# Side-chain changes in a minibinder against a Burkholderiales phosphatase

The target is a protein tyrosine phosphatase family protein from Burkholderiales.

Target sequence: MALLLLATAPRAQGIDAPNVVPVTELLVTSGQPTADALSRLGAAGFQAVIYLAPSTVHSAVQEEPALLAKQGIEFVQIPIPFATPSAGHFRTVTAALQRLKDKKVLVHCEVNMRASSMVFLHRVVTLKDEPASAFAFVTRVWSPRGPWRTLIEEQLRESGIRFELL

Starting minibinder sequence: FNPRFWRRLIERYLEEIEEARRTRGPPVRPILDNLEMIAFFLLFLAEQVAEARRRGDREEARRLERQFRYYFRIFQRLLRELARQ

Predicted structure:
């Protein structure tokens, strides 16, 4: 039996963070990883982290940029105030993800509400993935409400994508 | 743990957060943003407890209840901080 084990690369499962969602082999969303979990991302094969919360939030790990730099992991912070997400925030997030398309990326915030929503928009609006399939990775974390639901609906409409968030 | 009780309570807090956005100035906005985010997550967790119970998954329901209590303590701490502003 010469069959190699299927698990030849580090897996995203086991990140000590709230609400970890493996979206693809190269794209994982989560809430705030612990400092210990951040220190292990390189061994798990991660090459970049996109952080979507302001550094002032309660959950922030202040040493996060230093912990990632020690591993050669690119750190991109795009702070999004929870109550005021915008099309501009989405454009910045999707541009970063397109630049990193061939790298293993963690997109995280506090509890994965910002991250799951922005990754959904990236997949559907930018990559043209099927909306219902992509939305399944959001509903594992939450049902978008308030300004996040409004933003998602506006971006889908502006892109000519018909999909109801139910 | 009563999911309907918690949903109603958190929805009332969301109404109070919205009123505070209209009546309070810029210094409290970060606290209100955090309160709203955690409130939405608490609503989601309460729904997930109800769903786990409906399918008979008692271990998952207990896990979700523990997660709810953890974030509700953070929520209560932020409410106390808001009151001191």

All structures and outcomes described here are model predictions, and none has been checked by experiment.

## Around target F82

The first variant made the substitution E36R in binder helix 2, where the glutamate only grazed target F82, A83 and P147. Predicted binding was reduced, so the starting design remained the parent sequence. Arginine touched the same residues just as lightly. Binder D33 gained packing on F82 and hydrogen bonds to the backbone of F82 and A83, while binder F40 lost its packing on target M113. These mixed shifts offered no clear explanation.

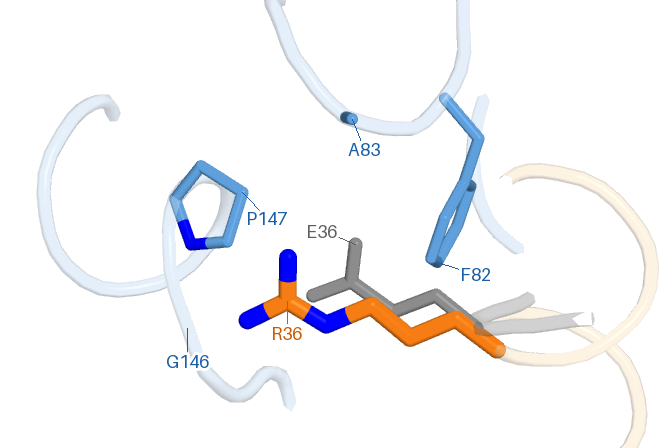
Binder substitution E36R beside target F82, A83, G146 and P147, with the old side chain gray, the new one orange and target residues blue. Dashes in these pictures mark polar contacts in a single prediction; the text counts only contacts that most of the models share.

The next variant combined R21W in helix 1 with D33I and E36M in helix 2. All three original residues brushed target A83, with D33 also near P81 and F82, and E36 near F82 and P147. This variant came out far behind in the prediction and was dropped. The model could not place it reliably on the target. Trading three charged side chains for hydrophobic ones may have been too drastic, but no single substitution could be blamed.

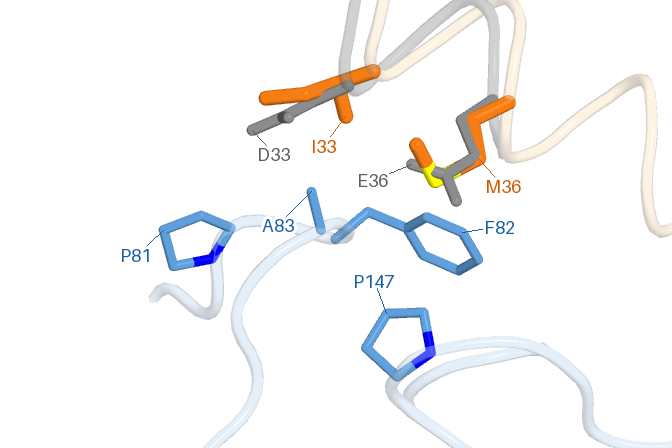
Binder E36M and D33I beside target P81, F82, A83 and P147.

E36Q replaced that same loosely contacting glutamate with its uncharged amide counterpart. The modelled interaction got stronger, and this variant became the parent sequence. Glutamine still only skimmed target F82, A83 and P147, so new contacts did not account for the gain. Taken with E36R, the result suggested that a neutral polar group suits this largely nonpolar patch better than either charge.

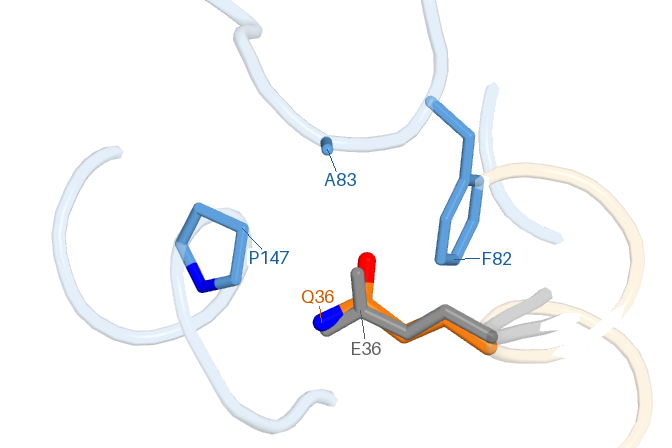
Binder E36Q near target F82, A83 and P147.

One helical turn along, F40W enlarged a binder ring that lay against target F82, W142, R145 and G146. The variant was predicted to bind more weakly and was set aside. Tryptophan kept the same partners, but binder L43 lost its packing on R145 while binder I74 gained contact with target H58. The bulkier ring may have nudged the binder into a less favorable fit.

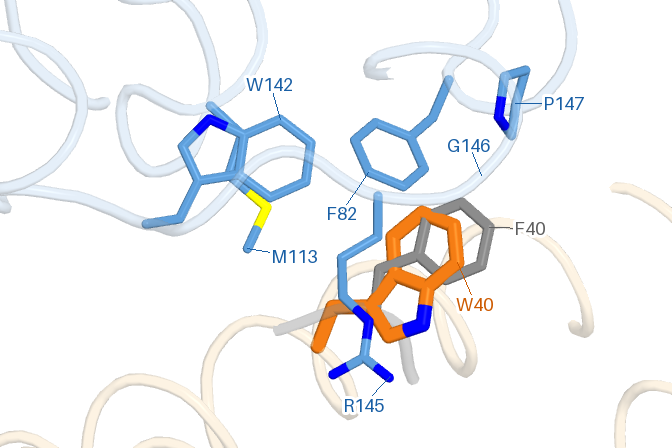
Binder F40W among target F82, M113, W142, R145, G146 and P147.

## Around target N19 and E110

Three substitutions were then made together: W6A in helix 1, and N34Q and F41Y in helix 2. W6 had no consistent contact with the target, N34 lightly touched target V57, H58 and E110, and F41 rested on N19 and M113. Predicted binding was improved, and all three entered the parent sequence.

A6 likewise made no lasting contact. Q34, one methylene longer than asparagine, packed on V57 and hydrogen-bonded to E110. Y41 stayed against M113 and added a hydrogen bond to N19, as its hydroxyl allows. The new polar contacts plausibly helped, although this variant could not separate the contributions.

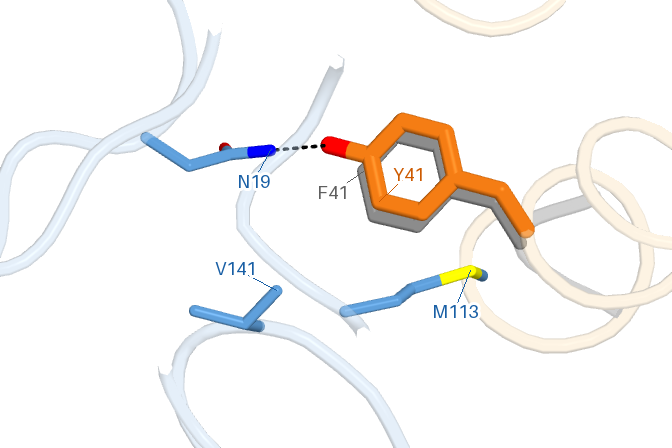
Binder F41Y with target N19, M113 and V141.

Q34R put a positive charge in place of the binder glutamine that lay on target V57 and hydrogen-bonded to E110. By the model, this variant was far less likely to bind, and Q34 was retained. Arginine formed a salt bridge with E110 but lost the V57 packing. Pairing opposite charges apparently did not make up for a poorer fit, perhaps because charged groups are costly to strip of water.

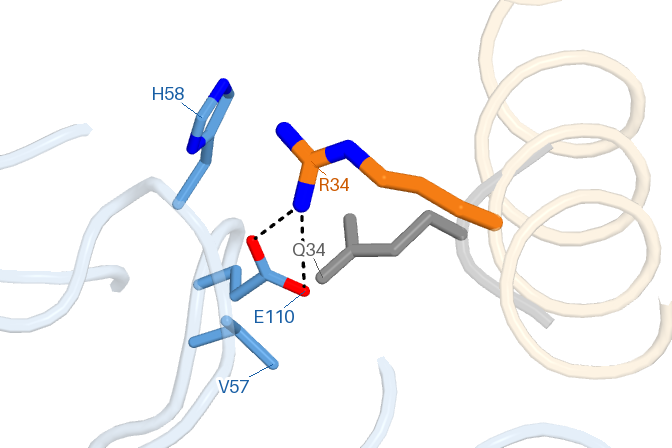
Binder Q34R facing target V57, H58 and E110.

Q34L exchanged the same glutamine, with its V57 and E110 contacts, for a branched hydrophobic side chain. The modelled interaction became much weaker, leaving the parent sequence as it was. Leucine cannot hydrogen-bond through its side chain, and it hardly reached target E110 and no longer packed on V57. Losing both contacts probably outweighed a new salt bridge between binder E47 and target R145.

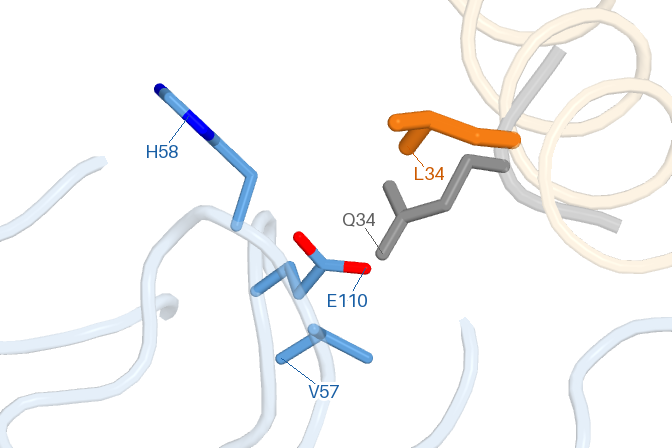
Binder Q34L facing target V57, H58 and E110.

With Q34M, the glutamine bridging target V57 and E110 gave way to a flexible, nonpolar residue of similar length. This variant came out behind in the prediction, though by less than the arginine and leucine variants, and was not kept. Methionine packed on V57 and H58, and binder M37 gained contact with target V111, but the hydrogen bond to E110 was gone. The series suggested that position 34 needs both packing and a polar tip.

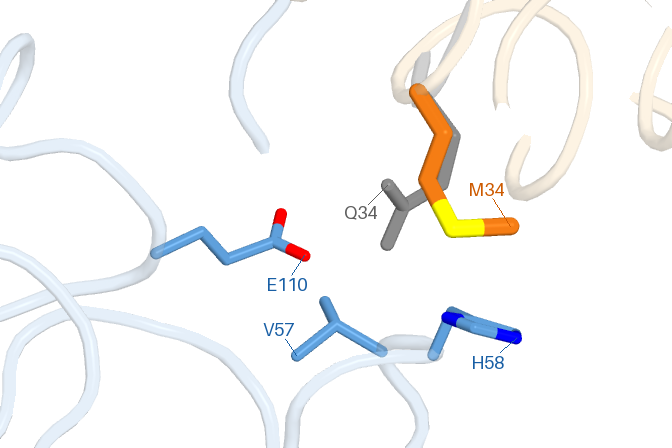
Binder Q34M facing target V57, H58 and E110.

M37P changed a methionine within binder helix 2 that packed against target F82 and E110. Predicted binding was sharply reduced, so methionine stayed. Proline kept only the F82 contact. Binder Q34 lost its hydrogen bond to E110, and binder L43 and F44 came away from target R145 and R140, respectively. Proline lacks the backbone NH that a helix relies on, so distortion probably spread along the binding face, despite new packing of binder Y41 on V111 and I74 on H58.

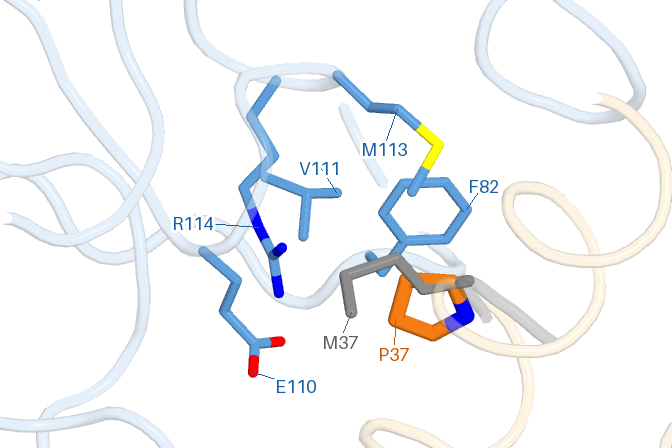
Binder M37P with target F82, E110, V111, M113 and R114.

Y41D replaced the binder tyrosine that hydrogen-bonded to target N19 and lay against M113. The variant was predicted to bind far more weakly and was discarded. No dependable bound arrangement emerged. A short, charged aspartate probably could not cover the hydrophobic M113 side chain as either aromatic residue had.

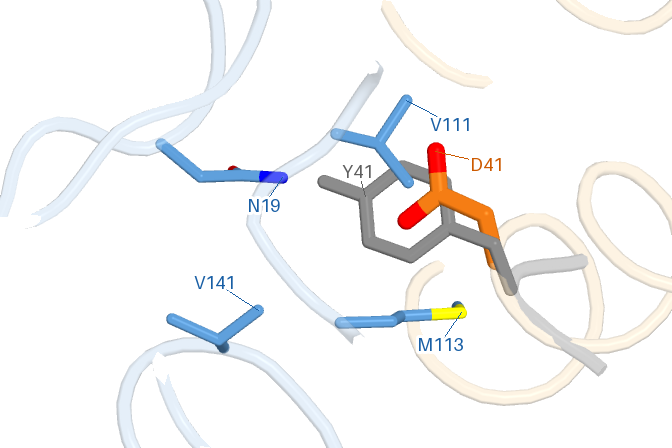
Binder Y41D near target N19, V111, M113 and V141.

## The rim of the interface

D33R reversed the charge of a binder helix 2 residue that made only glancing contact with target P81, F82 and A83. The variant fell far behind in the prediction, and D33 was kept. Arginine packed on P81 and A83, so closer contact was no guarantee of a better design. The contacts left the loss unexplained, though this position may simply lack room for a larger side chain.

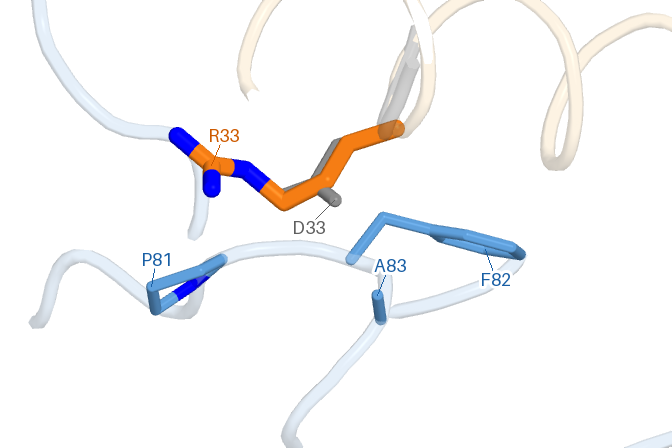
Binder D33R beside target P81, F82 and A83.

In binder helix 3, Q67K replaced a glutamine that had no persistent partner on the target. The model rated this variant more likely to bind, and it became the parent sequence. Lysine formed a hydrogen bond to target N19, which binder Y41 also engaged. Its long, flexible side chain probably brought a donor within reach of the asparagine.

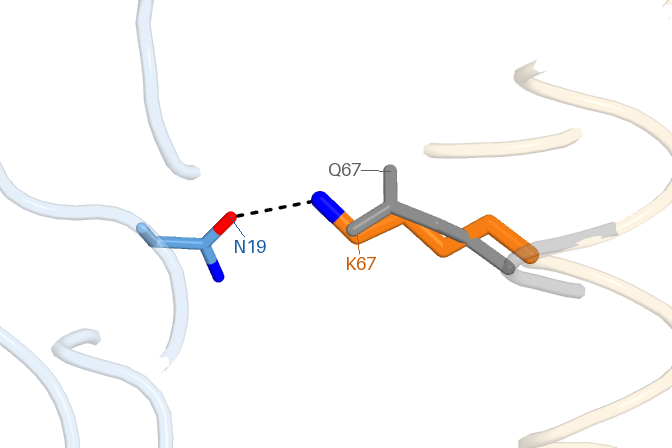
Binder Q67K with target N19.

The next variant paired I38Y with L43A, both in binder helix 2. I38 had no stable contact with the target, whereas L43 packed against target R145. It was predicted to bind more tightly, and both substitutions were carried into the parent sequence.

Y38 packed on and hydrogen-bonded to target H58, and binder Q34 gained a hydrogen bond to the H58 backbone. A43 scarcely touched R145, which now formed a salt bridge with binder E11 and lay close to the like-charged binder R7. Binder F44 lost its packing on target R140. Tyrosine may have anchored H58 while alanine made room around R145, but neither substitution was tried alone.

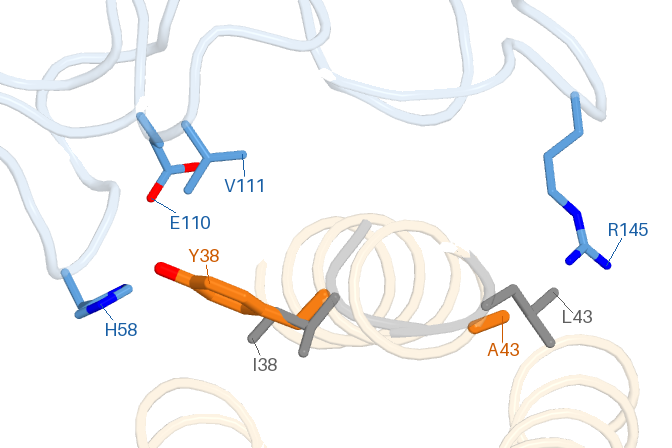
Binder I38Y and L43A with target H58, E110, V111 and R145.

## The face toward target R145 and F82

R7E reversed the charge of the binder helix 1 arginine that sat near the positively charged target R145. Predicted binding was essentially unchanged, and the parent sequence kept R7. Glutamate found no regular partner on the target. The apparent repulsion had probably cost little, as can happen when flexible charges are screened by water.

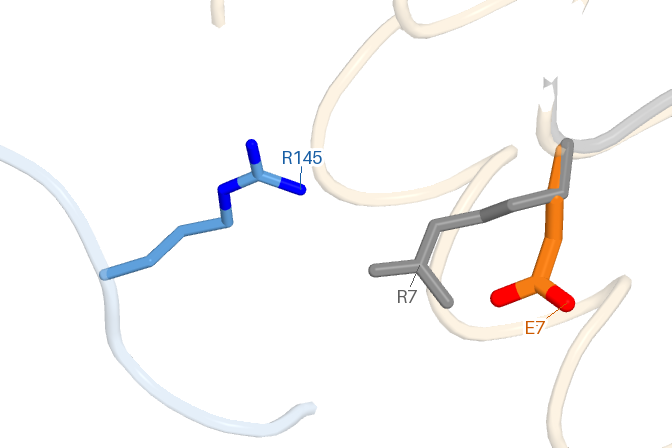
Binder R7E with target R145.

F40M removed the binder ring that lay on target F82, W142, R145 and G146. The variant came out about level in the prediction, so F40 stayed. Methionine packed only on F82 and R145, and binder Y38 lost its packing on target H58. Given the earlier tryptophan result, this site seemed to accept a flexible hydrophobic residue more readily than a larger ring.

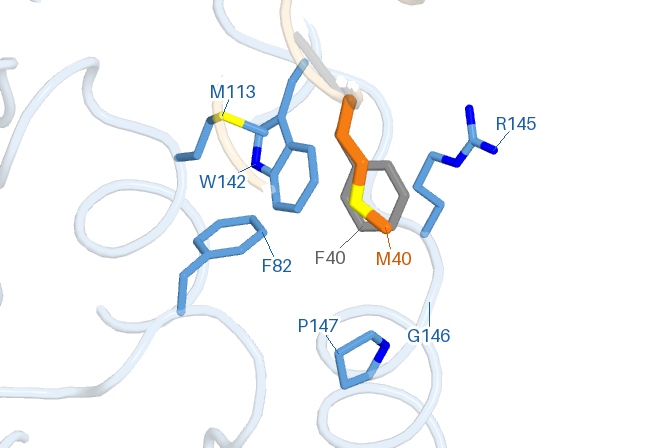
Binder F40M among target F82, M113, W142, R145, G146 and P147.

Another variant combined D33I and F40W in binder helix 2. D33 had been skimming target P81, F82 and A83, and F40 had packed on F82, W142, R145 and G146. The modelled interaction got much weaker, and neither substitution was adopted. I33 packed on F82 and A83, and W40 extended its contacts to P147. However, binder Q34, Q36 and M37 lost their packing on target V57, F82 and V111, respectively. Added bulk at two points may have lifted the intervening helix away, though the share of each substitution was unclear.

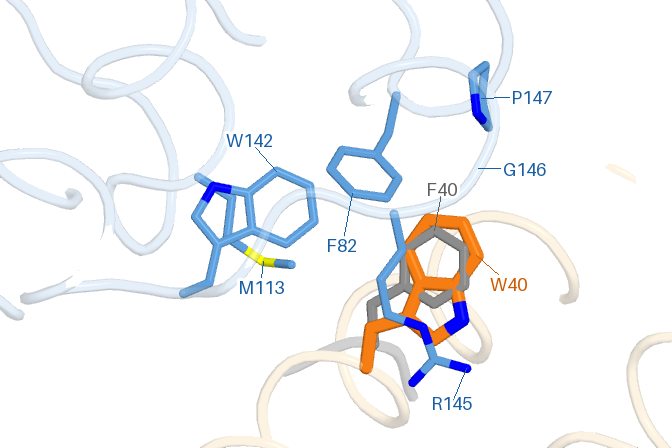
Binder F40W among target F82, M113, W142, R145, G146 and P147.

## What the predictions favor at this interface

The best design carried W6A, N34Q, E36Q, I38Y, F41Y, L43A and Q67K. It came out far ahead of the starting design in the prediction, with a confidently modelled interface.

Final minibinder sequence: FNPRFARRLIERYLEEIEEARRTRGPPVRPILDQLQMYAFYLAFLAEQVAEARRRGDREEARRLERKFRYYFRIFQRLLRELARQ

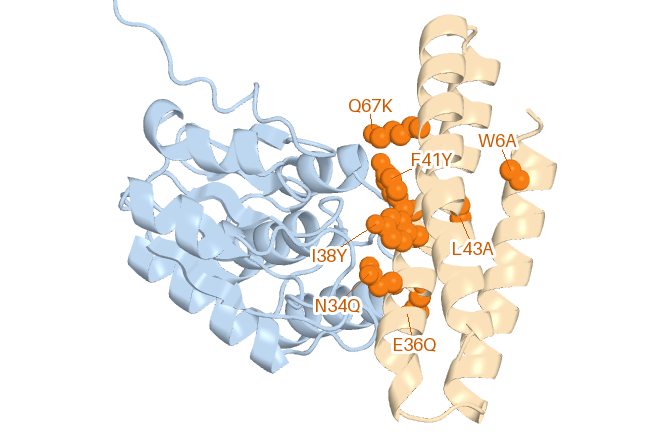
The whole final complex, with the target pale blue, the binder pale orange and side chains that differ from the start shown as orange spheres.

The predictions favored an unbroken helix 2 with a hydrophobic center. Binder M37 lay across target F82, E110, V111 and M113, position 40 took phenylalanine or methionine against F82 and R145, and F44 covered V141, W142 and S143. From helix 3, Y71 and I74 added packing on target V111 and H58.

Around that center, the model favored side chains that both pack and hydrogen-bond: glutamine at binder position 34 for target V57, H58 and E110, tyrosine at 38 for H58, and tyrosine at 41 for N19 and M113. It also preferred lysine at 67 for N19 and neutral glutamine at 36 beside F82. Target R145 paired with binder E11 in a design with alanine at 43, while the charge at 7 mattered little.

The predictions argued against proline at binder position 37, aspartate at 41, tryptophan at 40, arginine at 36, and arginine or nonpolar residues at 34. They also favored leaving D33 in place, since every variant that enlarged it, alone or in combination, fell far behind.